# Mutations in a nanobody against an archaeal TrkA-N domain-containing protein

The target is a TrkA-N domain-containing protein from Archaea.

Target sequence: MTKAVIAGADVDGLGDALAAEGVETTRIDTPATADSMDAAGLTDADLFVLTDLNDATAIPLAKELNPDVRVVVYAHDTLPEFAKGQADLAVDPELLGPEVVAEELVG

Starting nanobody, numbered sequentially: QVQLVESGGGLVQAGGSLRLSCAASGFTDSIDMTAWFRRAPGKEREFVAAITWNLGMRFYTDSVKGRFTISRDHAKNTVSLQMNSLRPEDTAVYYCATEVEFSRFEYWGQGTRVTVSA

In silico complex, binder last:
Amino acid sequence: MTKAVIAGADVDGLGDALAAEGVETTRIDTPATADSMDAAGLTDADLFVLTDLNDATAIPLAKELNPDVRVVVYAHDTLPEFAKGQADLAVDPELLGPEVVAEELVG
Amino acid sequence: QVQLVESGGGLVQAGGSLRLSCAASGFTDSIDMTAWFRRAPGKEREFVAAITWNLGMRFYTDSVKGRFTISRDHAKNTVSLQMNSLRPEDTAVYYCATEVEFSRFEYWGQGTRVTVSA
Repeated sequence: MTKAVIAGADVDGLGDALAAEGVETTRIDTPATADSMDAAGLTDADLFVLTDLNDATAIPLAKELNPDVRVVVYAHDTLPEFAKGQADLAVDPELLGPEVVAEELVG
Repeated sequence: QVQLVESGGGLVQAGGSLRLSCAASGFTDSIDMTAWFRRAPGKEREFVAAITWNLGMRFYTDSVKGRFTISRDHAKNTVSLQMNSLRPEDTAVYYCATEVEFSRFEYWGQGTRVTVSA
């Protein structure tokens, strides 16, 4: 079973689309912390979804806590310089809707 | 200098197939995503398909799902679009574009024309 931790408000609905695909989703607020990530089960998660790039430092933190986690950015803003290369996927919600993205993430 | 070169366009009858290629050269940073867009005469450019280089994830617009297949070849630094069961409404100039370091699609090819006759 695919497990995802979703950080931020997720206004474009990727979390709900993942749940519709059968992903076990746990939501956390931003700013995400090592404690909130650990409490959400990030250590055993398959996906970390960040929806608020004001909290882009969560990207390297998630990789530190779980080096195997796939980091997905689903946000309208562009990735800041320090986080480039650490996200596995960054998708513009205006280009690809949440259903298309969720379907491919589980496939 | 950074270049994207499309090839493989042409004239084909409805129901036929074409394979487009997008060759990338001159990139010093990792390419994150390569996508195909198309523009029919008098219309706005629209998204067709995309593939991520790292994870190999593939995305398609609804109208081409099941008919088009996007793929990548790391050795040749190319992305291909296999277009099967072509329809006249697929007639367009097809462009490839790349996203580097998640900066949205800044690099575009010149386009290759696909014409599907009834």

All structures and binding effects described here are computed predictions, not measurements.

## Design 1: Leu55Ile + Glu106His

Leu55Ile + Glu106His strengthens predicted binding and becomes the parent. In CDR2, Leu55 rests against target Arg70 and Asp88, whereas isoleucine only grazes Asp88. In CDR3, His106 hydrogen-bonds to target Asp92, where glutamate has no stable partner. The pose also shifts, and neither mutation can be credited alone.

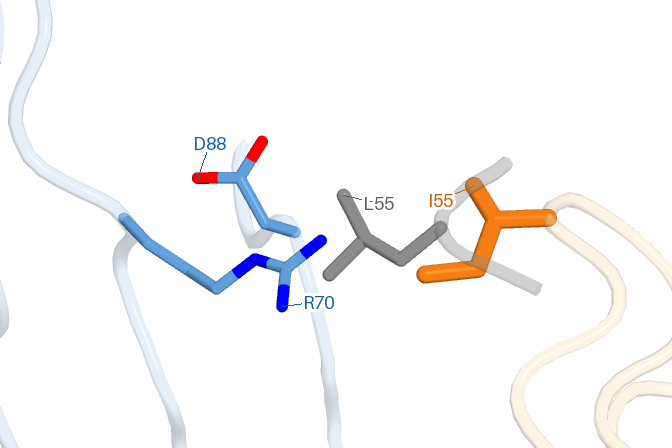
Leu55Ile beside target Arg70 and Asp88, with the old side chain gray, the new one orange and target residues blue. Here and below, any dashes link polar atoms that lie close in one sampled model; the text follows the consensus of the predictions, so the two can differ.

## Design 2: Phe59Arg

Phe59Arg makes predicted binding far weaker, so the parent stays. Phe59 of CDR2 lies against target Leu89, Leu96, Val100, Val101 and Glu104. The mutant cannot be placed reliably, probably because this largely nonpolar patch suits a ring better than a charge.

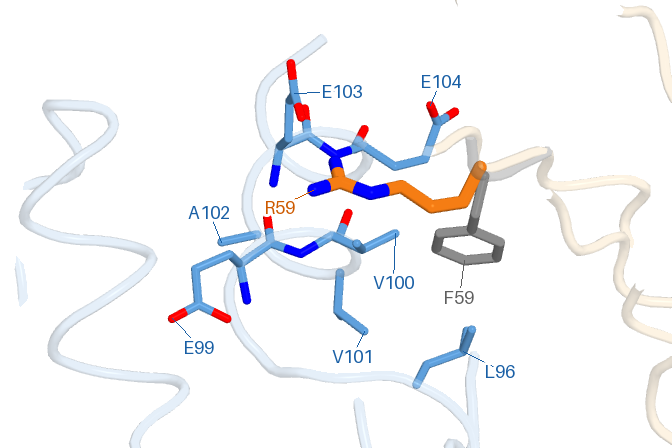
Phe59Arg overlaid on the parent's pose, near target Leu96, Val100, Val101 and Glu104.

## Design 3: Arg58Lys + Glu101Tyr + Ser103Ala

Predicted binding is essentially unchanged by Arg58Lys + Glu101Tyr + Ser103Ala, which is not kept. Either residue at 58 only brushes target Glu104. Tyr101 gains packing against target Leu79 and Ala90, while Ala103 loses serine's hydrogen bond to the target Asp92 backbone.

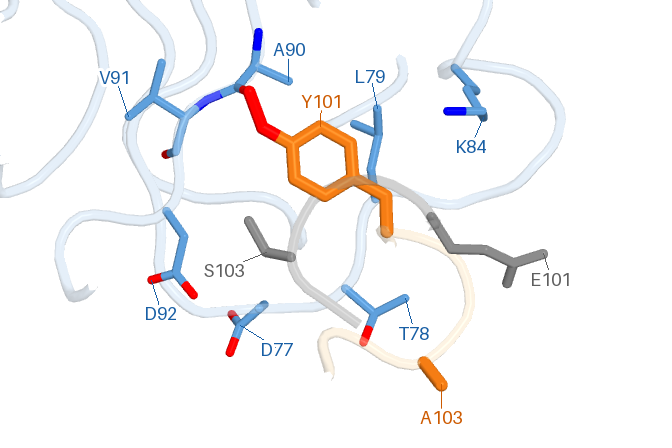
Glu101Tyr and Ser103Ala with target Leu79, Ala90 and Asp92.

## Design 4: Phe102Met

Phe102Met leaves predicted binding about the same and is set aside. Methionine preserves this CDR3 position's contacts with target Leu79 and Ala90 and adds Val73, suggesting that a flexible hydrophobic chain can replace the ring.

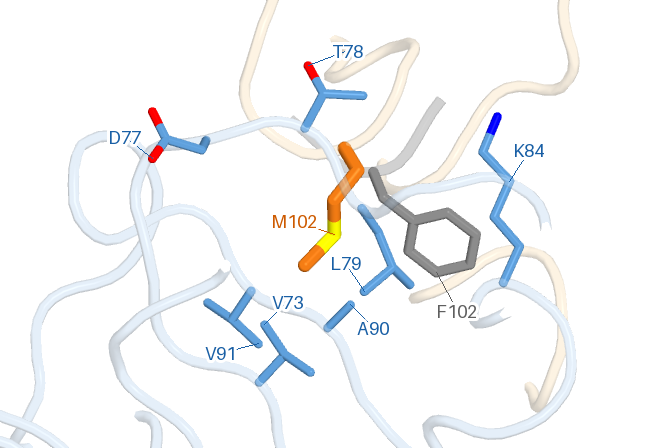
Phe102Met with target Val73, Leu79 and Ala90.

## Design 5: Met57Lys

With Met57Lys, predicted binding is much weaker, and the parent stands. Met57 of CDR2 contacts target Leu89 and Glu104; the mutant has no dependable pose. Burying a charge beside the leucine may cost more than pairing with the glutamate could return.

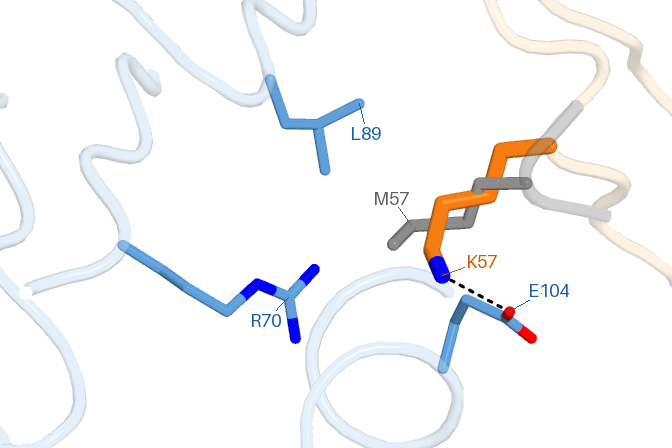
Met57Lys with target Arg70, Leu89 and Glu104.

## Design 6: Glu101Tyr

Glu101Tyr alone has little effect on predicted binding and is not adopted. Glutamate skims target Thr78 and Lys84, whereas tyrosine lies against Leu79, Lys84 and Ala90. The contacts do not explain why this added packing brings no gain.

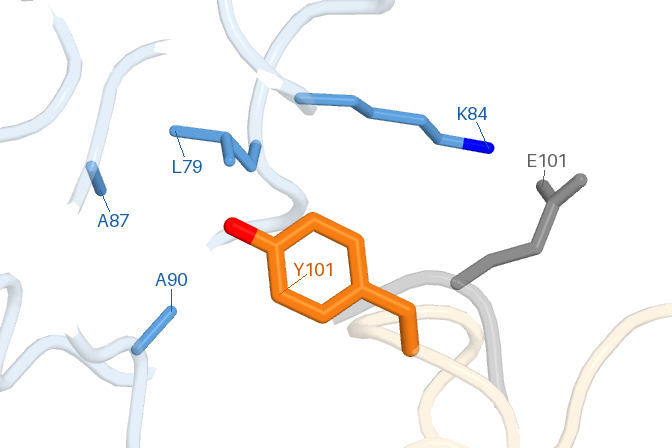
Glu101Tyr with target Leu79, Lys84 and Ala90.

## Design 7: Met33Asp

Met33Asp sharply weakens predicted binding and is discarded. Met33 of CDR1 sits against target Leu95 and Leu96. Aspartate leaves the pose uncertain, plausibly because leucines cannot replace the water a carboxylate sheds on burial.

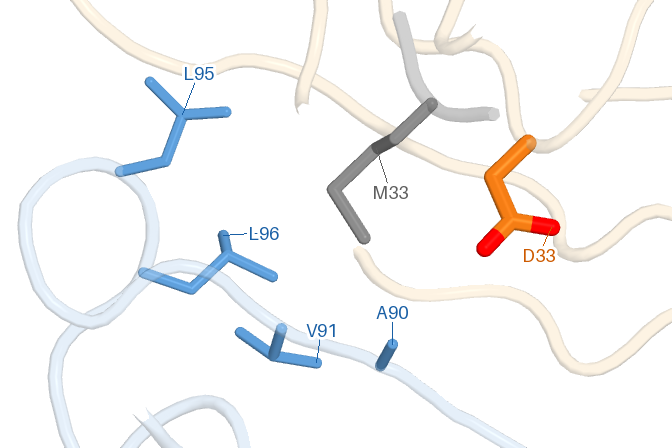
Met33Asp with target Leu95 and Leu96.

## Design 8: Ala35Phe + Met57Asn + Ser103Arg

Ala35Phe + Met57Asn + Ser103Arg roughly matches the parent in predicted binding and does not replace it. Phe35 covers target Leu95 and Leu96, where alanine just reaches Leu95. Arg103 trades serine's hydrogen bond for bonds to the target backbone at Ala75, Asp77 and Val91. Asn57 keeps target Glu104 but loses Leu89, which may offset these additions.

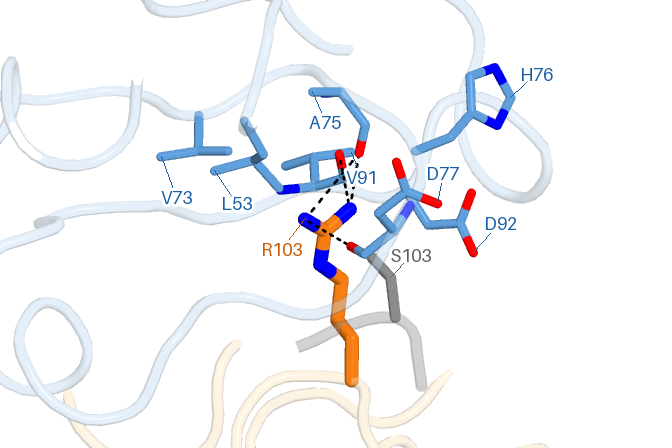
Ser103Arg with target Ala75, Asp77, Val91 and Asp92.

## Design 9: Ala50Ile + Glu99Ile

Far weaker predicted binding follows Ala50Ile + Glu99Ile, and neither mutation is kept. In the parent, Ala50 touches target Leu96, and Glu99 lies near the similarly charged target Asp92. No reliable pose emerges; crowding at position 50 is one possible cause.

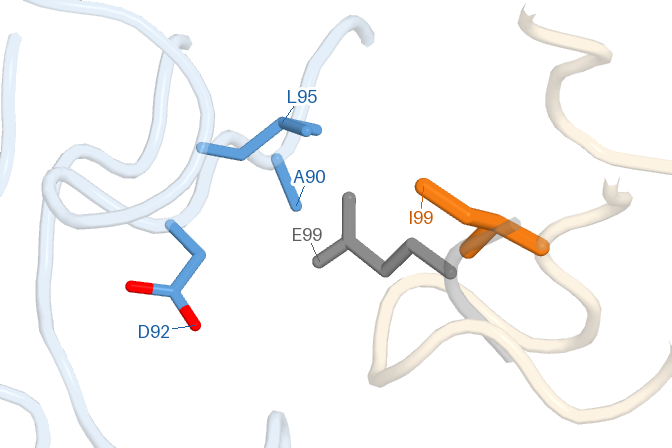
Glu99Ile with target Ala90, Asp92 and Leu95.

## Design 10: Arg58Gln + Glu99Ala + Arg104Asn

Arg58Gln + Glu99Ala + Arg104Asn greatly weakens predicted binding, leaving the parent in place. It removes the acid near target Asp92, but also the arginines that meet target Glu104 and Thr78. Without a trustworthy pose, the cause remains unresolved.

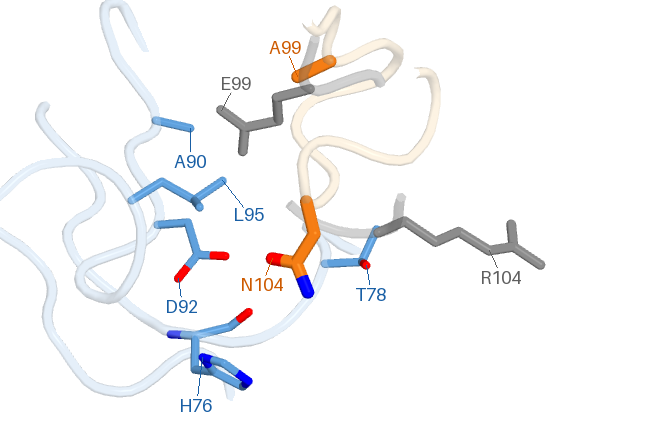
Arg104Asn and Glu99Ala with target Thr78 and Asp92.

## Design 11: Met33Glu + Phe102Trp + Ser103Arg

For Met33Glu + Phe102Trp + Ser103Arg, predicted binding is far weaker, and the design is dropped. Its pose is uncertain. An acid facing target Leu95 and Leu96 is a likely liability, as with Met33Asp, although tryptophan could also crowd target Leu79 and Ala90.

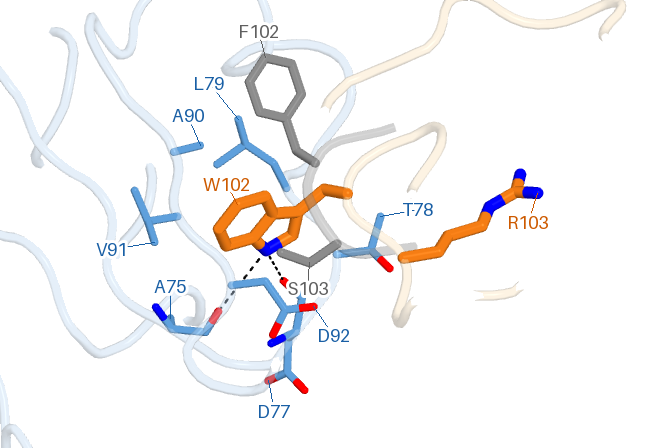
Phe102Trp and Ser103Arg with target Leu79, Ala90 and Asp92.

## Design 12: Glu99Asp + Phe102Gly

Glu99Asp + Phe102Gly gives weaker predicted binding and is not retained. Aspartate preserves the negative charge that the parent holds near target Asp92, and glycine removes the ring contacting target Leu79 and Ala90. Lost packing may contribute, but the pose is too uncertain to tell.

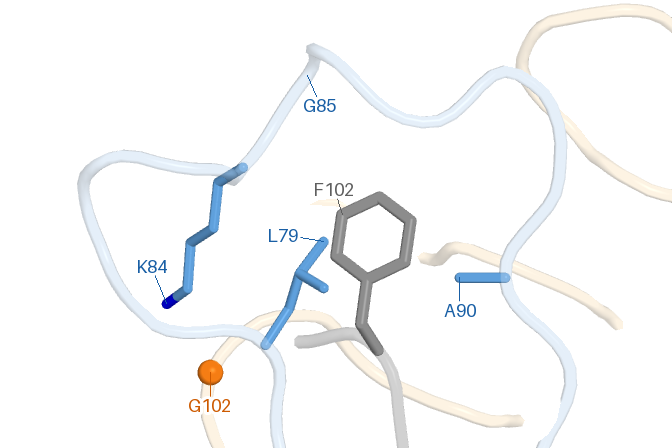
Phe102Gly overlaid on the parent's pose, near target Leu79 and Ala90.

## Design 13: Met33Ile + Glu99Gln + Glu101Asp

Predicted binding is stronger with Met33Ile + Glu99Gln + Glu101Asp, which becomes the parent. Ile33 stays hydrophobic, keeping target Leu95 and exchanging Leu96 for Val91. Neutral Gln99 replaces a likely repulsion with hydrogen bonds to the target backbone at Ala90 and Asp92. Asp101 turns a glancing contact with target Lys84 into a salt bridge. Any of these could contribute.

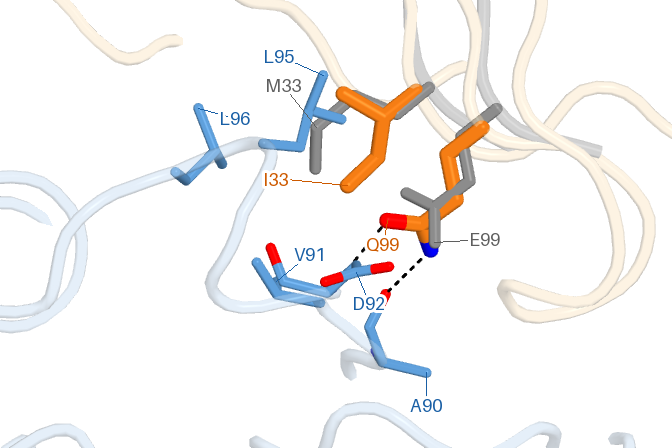
Glu99Gln and Met33Ile with target Ala90, Val91, Asp92 and Leu95.

## Design 14: Gln99Tyr

Gln99Tyr weakens predicted binding, so glutamine stays. Tyrosine leans on target Leu95 but gives up the backbone hydrogen bonds, and binder His106 loses its bond to target Asp92. The new packing apparently cannot compensate.

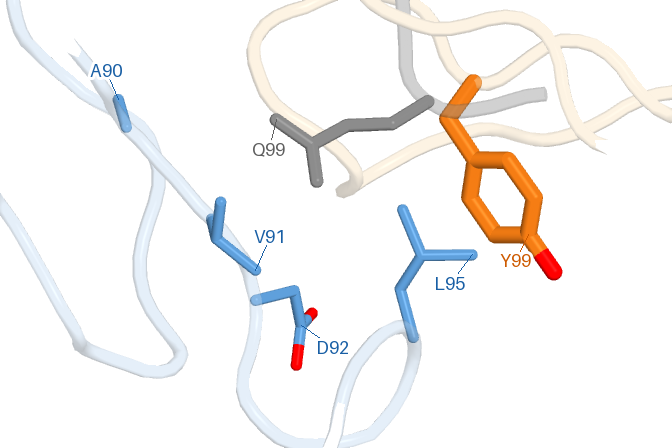
Gln99Tyr with target Ala90, Asp92 and Leu95.

## Design 15: Arg104Pro

Arg104Pro yields stronger predicted binding and is carried forward. Arginine contacts target Thr78, whereas proline fits along the target loop at His76, Asp77 and Thr78. Binder His106 also gains contacts with target Glu94 and Leu95. Proline may help both by fitting closely and by stiffening CDR3.

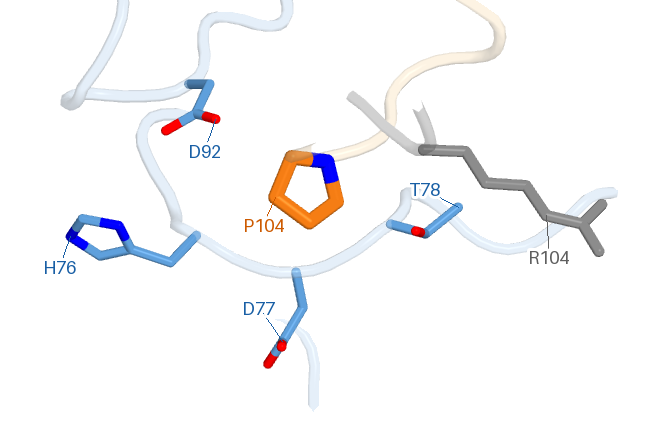
Arg104Pro near target His76, Asp77 and Thr78, with the previous binder overlaid on the new pose.

## Design 16: Asn54Ser + Phe102Gln

Asn54Ser + Phe102Gln makes predicted binding much weaker and is discarded. Ser54 loses a marginal contact with target Asp88. Gln102 retains the parent's main-chain hydrogen bond to target Leu79 and its packing on Leu79 and Ala90, but loses Lys84, while binder Phe59 loses target Leu89. A polar amide in a hydrophobic site is the likelier cause.

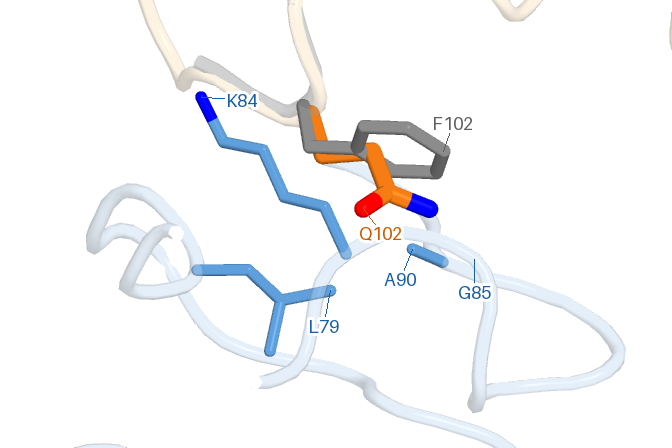
Phe102Gln with target Leu79, Lys84 and Ala90.

## Design 17: Phe102Pro

With Phe102Pro, predicted binding is weaker, and phenylalanine stays. Proline, which has no backbone NH, loses the hydrogen bond to target Leu79 and meets Thr78 instead of Leu79, Lys84 and Ala90. Binder Pro104 also leaves target His76 and Asp77, suggesting a distorted CDR3.

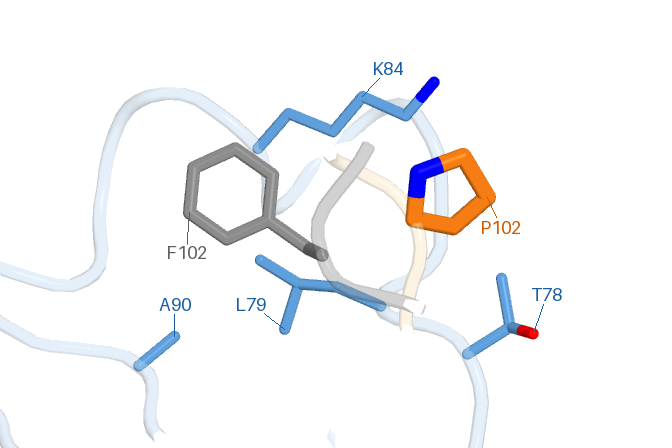
Phe102Pro with target Thr78, Leu79, Lys84 and Ala90.

## Design 18: Phe102Asp + His106Arg

Phe102Asp + His106Arg gives far weaker predicted binding and is not kept. Asp102 touches target Thr78 and Leu79 but loses Lys84, Ala90 and the main-chain hydrogen bond. Arg106 exchanges the bond to target Asp92 for a salt bridge and backbone hydrogen bond with Glu94. The charge at 102 probably outweighs any gain.

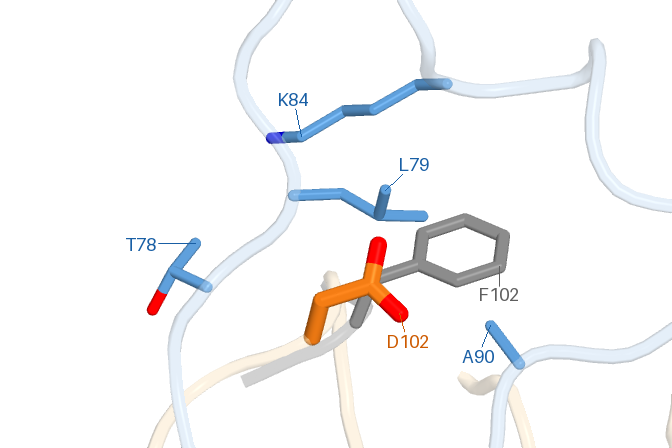
Phe102Asp with target Thr78, Leu79, Lys84 and Ala90.

## Met33Ile + Leu55Ile + Glu99Gln + Glu101Asp + Arg104Pro + Glu106His

Design 15, carrying these mutations, is the best overall. Its predicted binding is far stronger than the starting nanobody's, and its interface is modelled with moderate confidence.

Final sequence: QVQLVESGGGLVQAGGSLRLSCAASGFTDSIDITAWFRRAPGKEREFVAAITWNIGMRFYTDSVKGRFTISRDHAKNTVSLQMNSLRPEDTAVYYCATQVDFSPFHYWGQGTRVTVSA

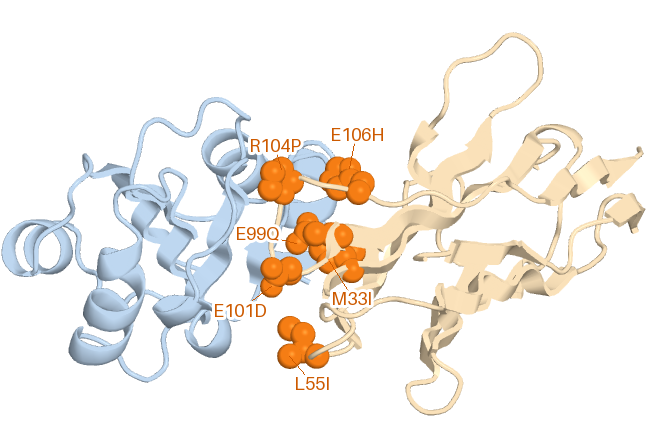
The final complex, with the target pale blue, the binder pale orange and mutated side chains as orange spheres.

## What the predictions favor

The predictions favor nonpolar coverage of target Leu89, Val91, Leu95, Leu96, Val100 and Val101, supplied by binder Ile33, Ala35, Ala50, Met57 and Phe59 with framework Phe37 and Phe47. Target Leu79 and Ala90 prefer phenylalanine or methionine at binder position 102, and the adjoining loop suits proline at 104.

Polar contacts complete the favored interface. Binder Gln99 offers a neutral amide to the target backbone, His106 hydrogen-bonds to target Asp92, and Asp101 and Lys65 pair with target Lys84 and Glu103, respectively.

The predictions disfavor acids at binder position 33, positive charges at 57 and 59, tyrosine at 99, and proline or, probably, polar side chains at 102. Extra contacts alone, as with Tyr101, do not ensure stronger predicted binding.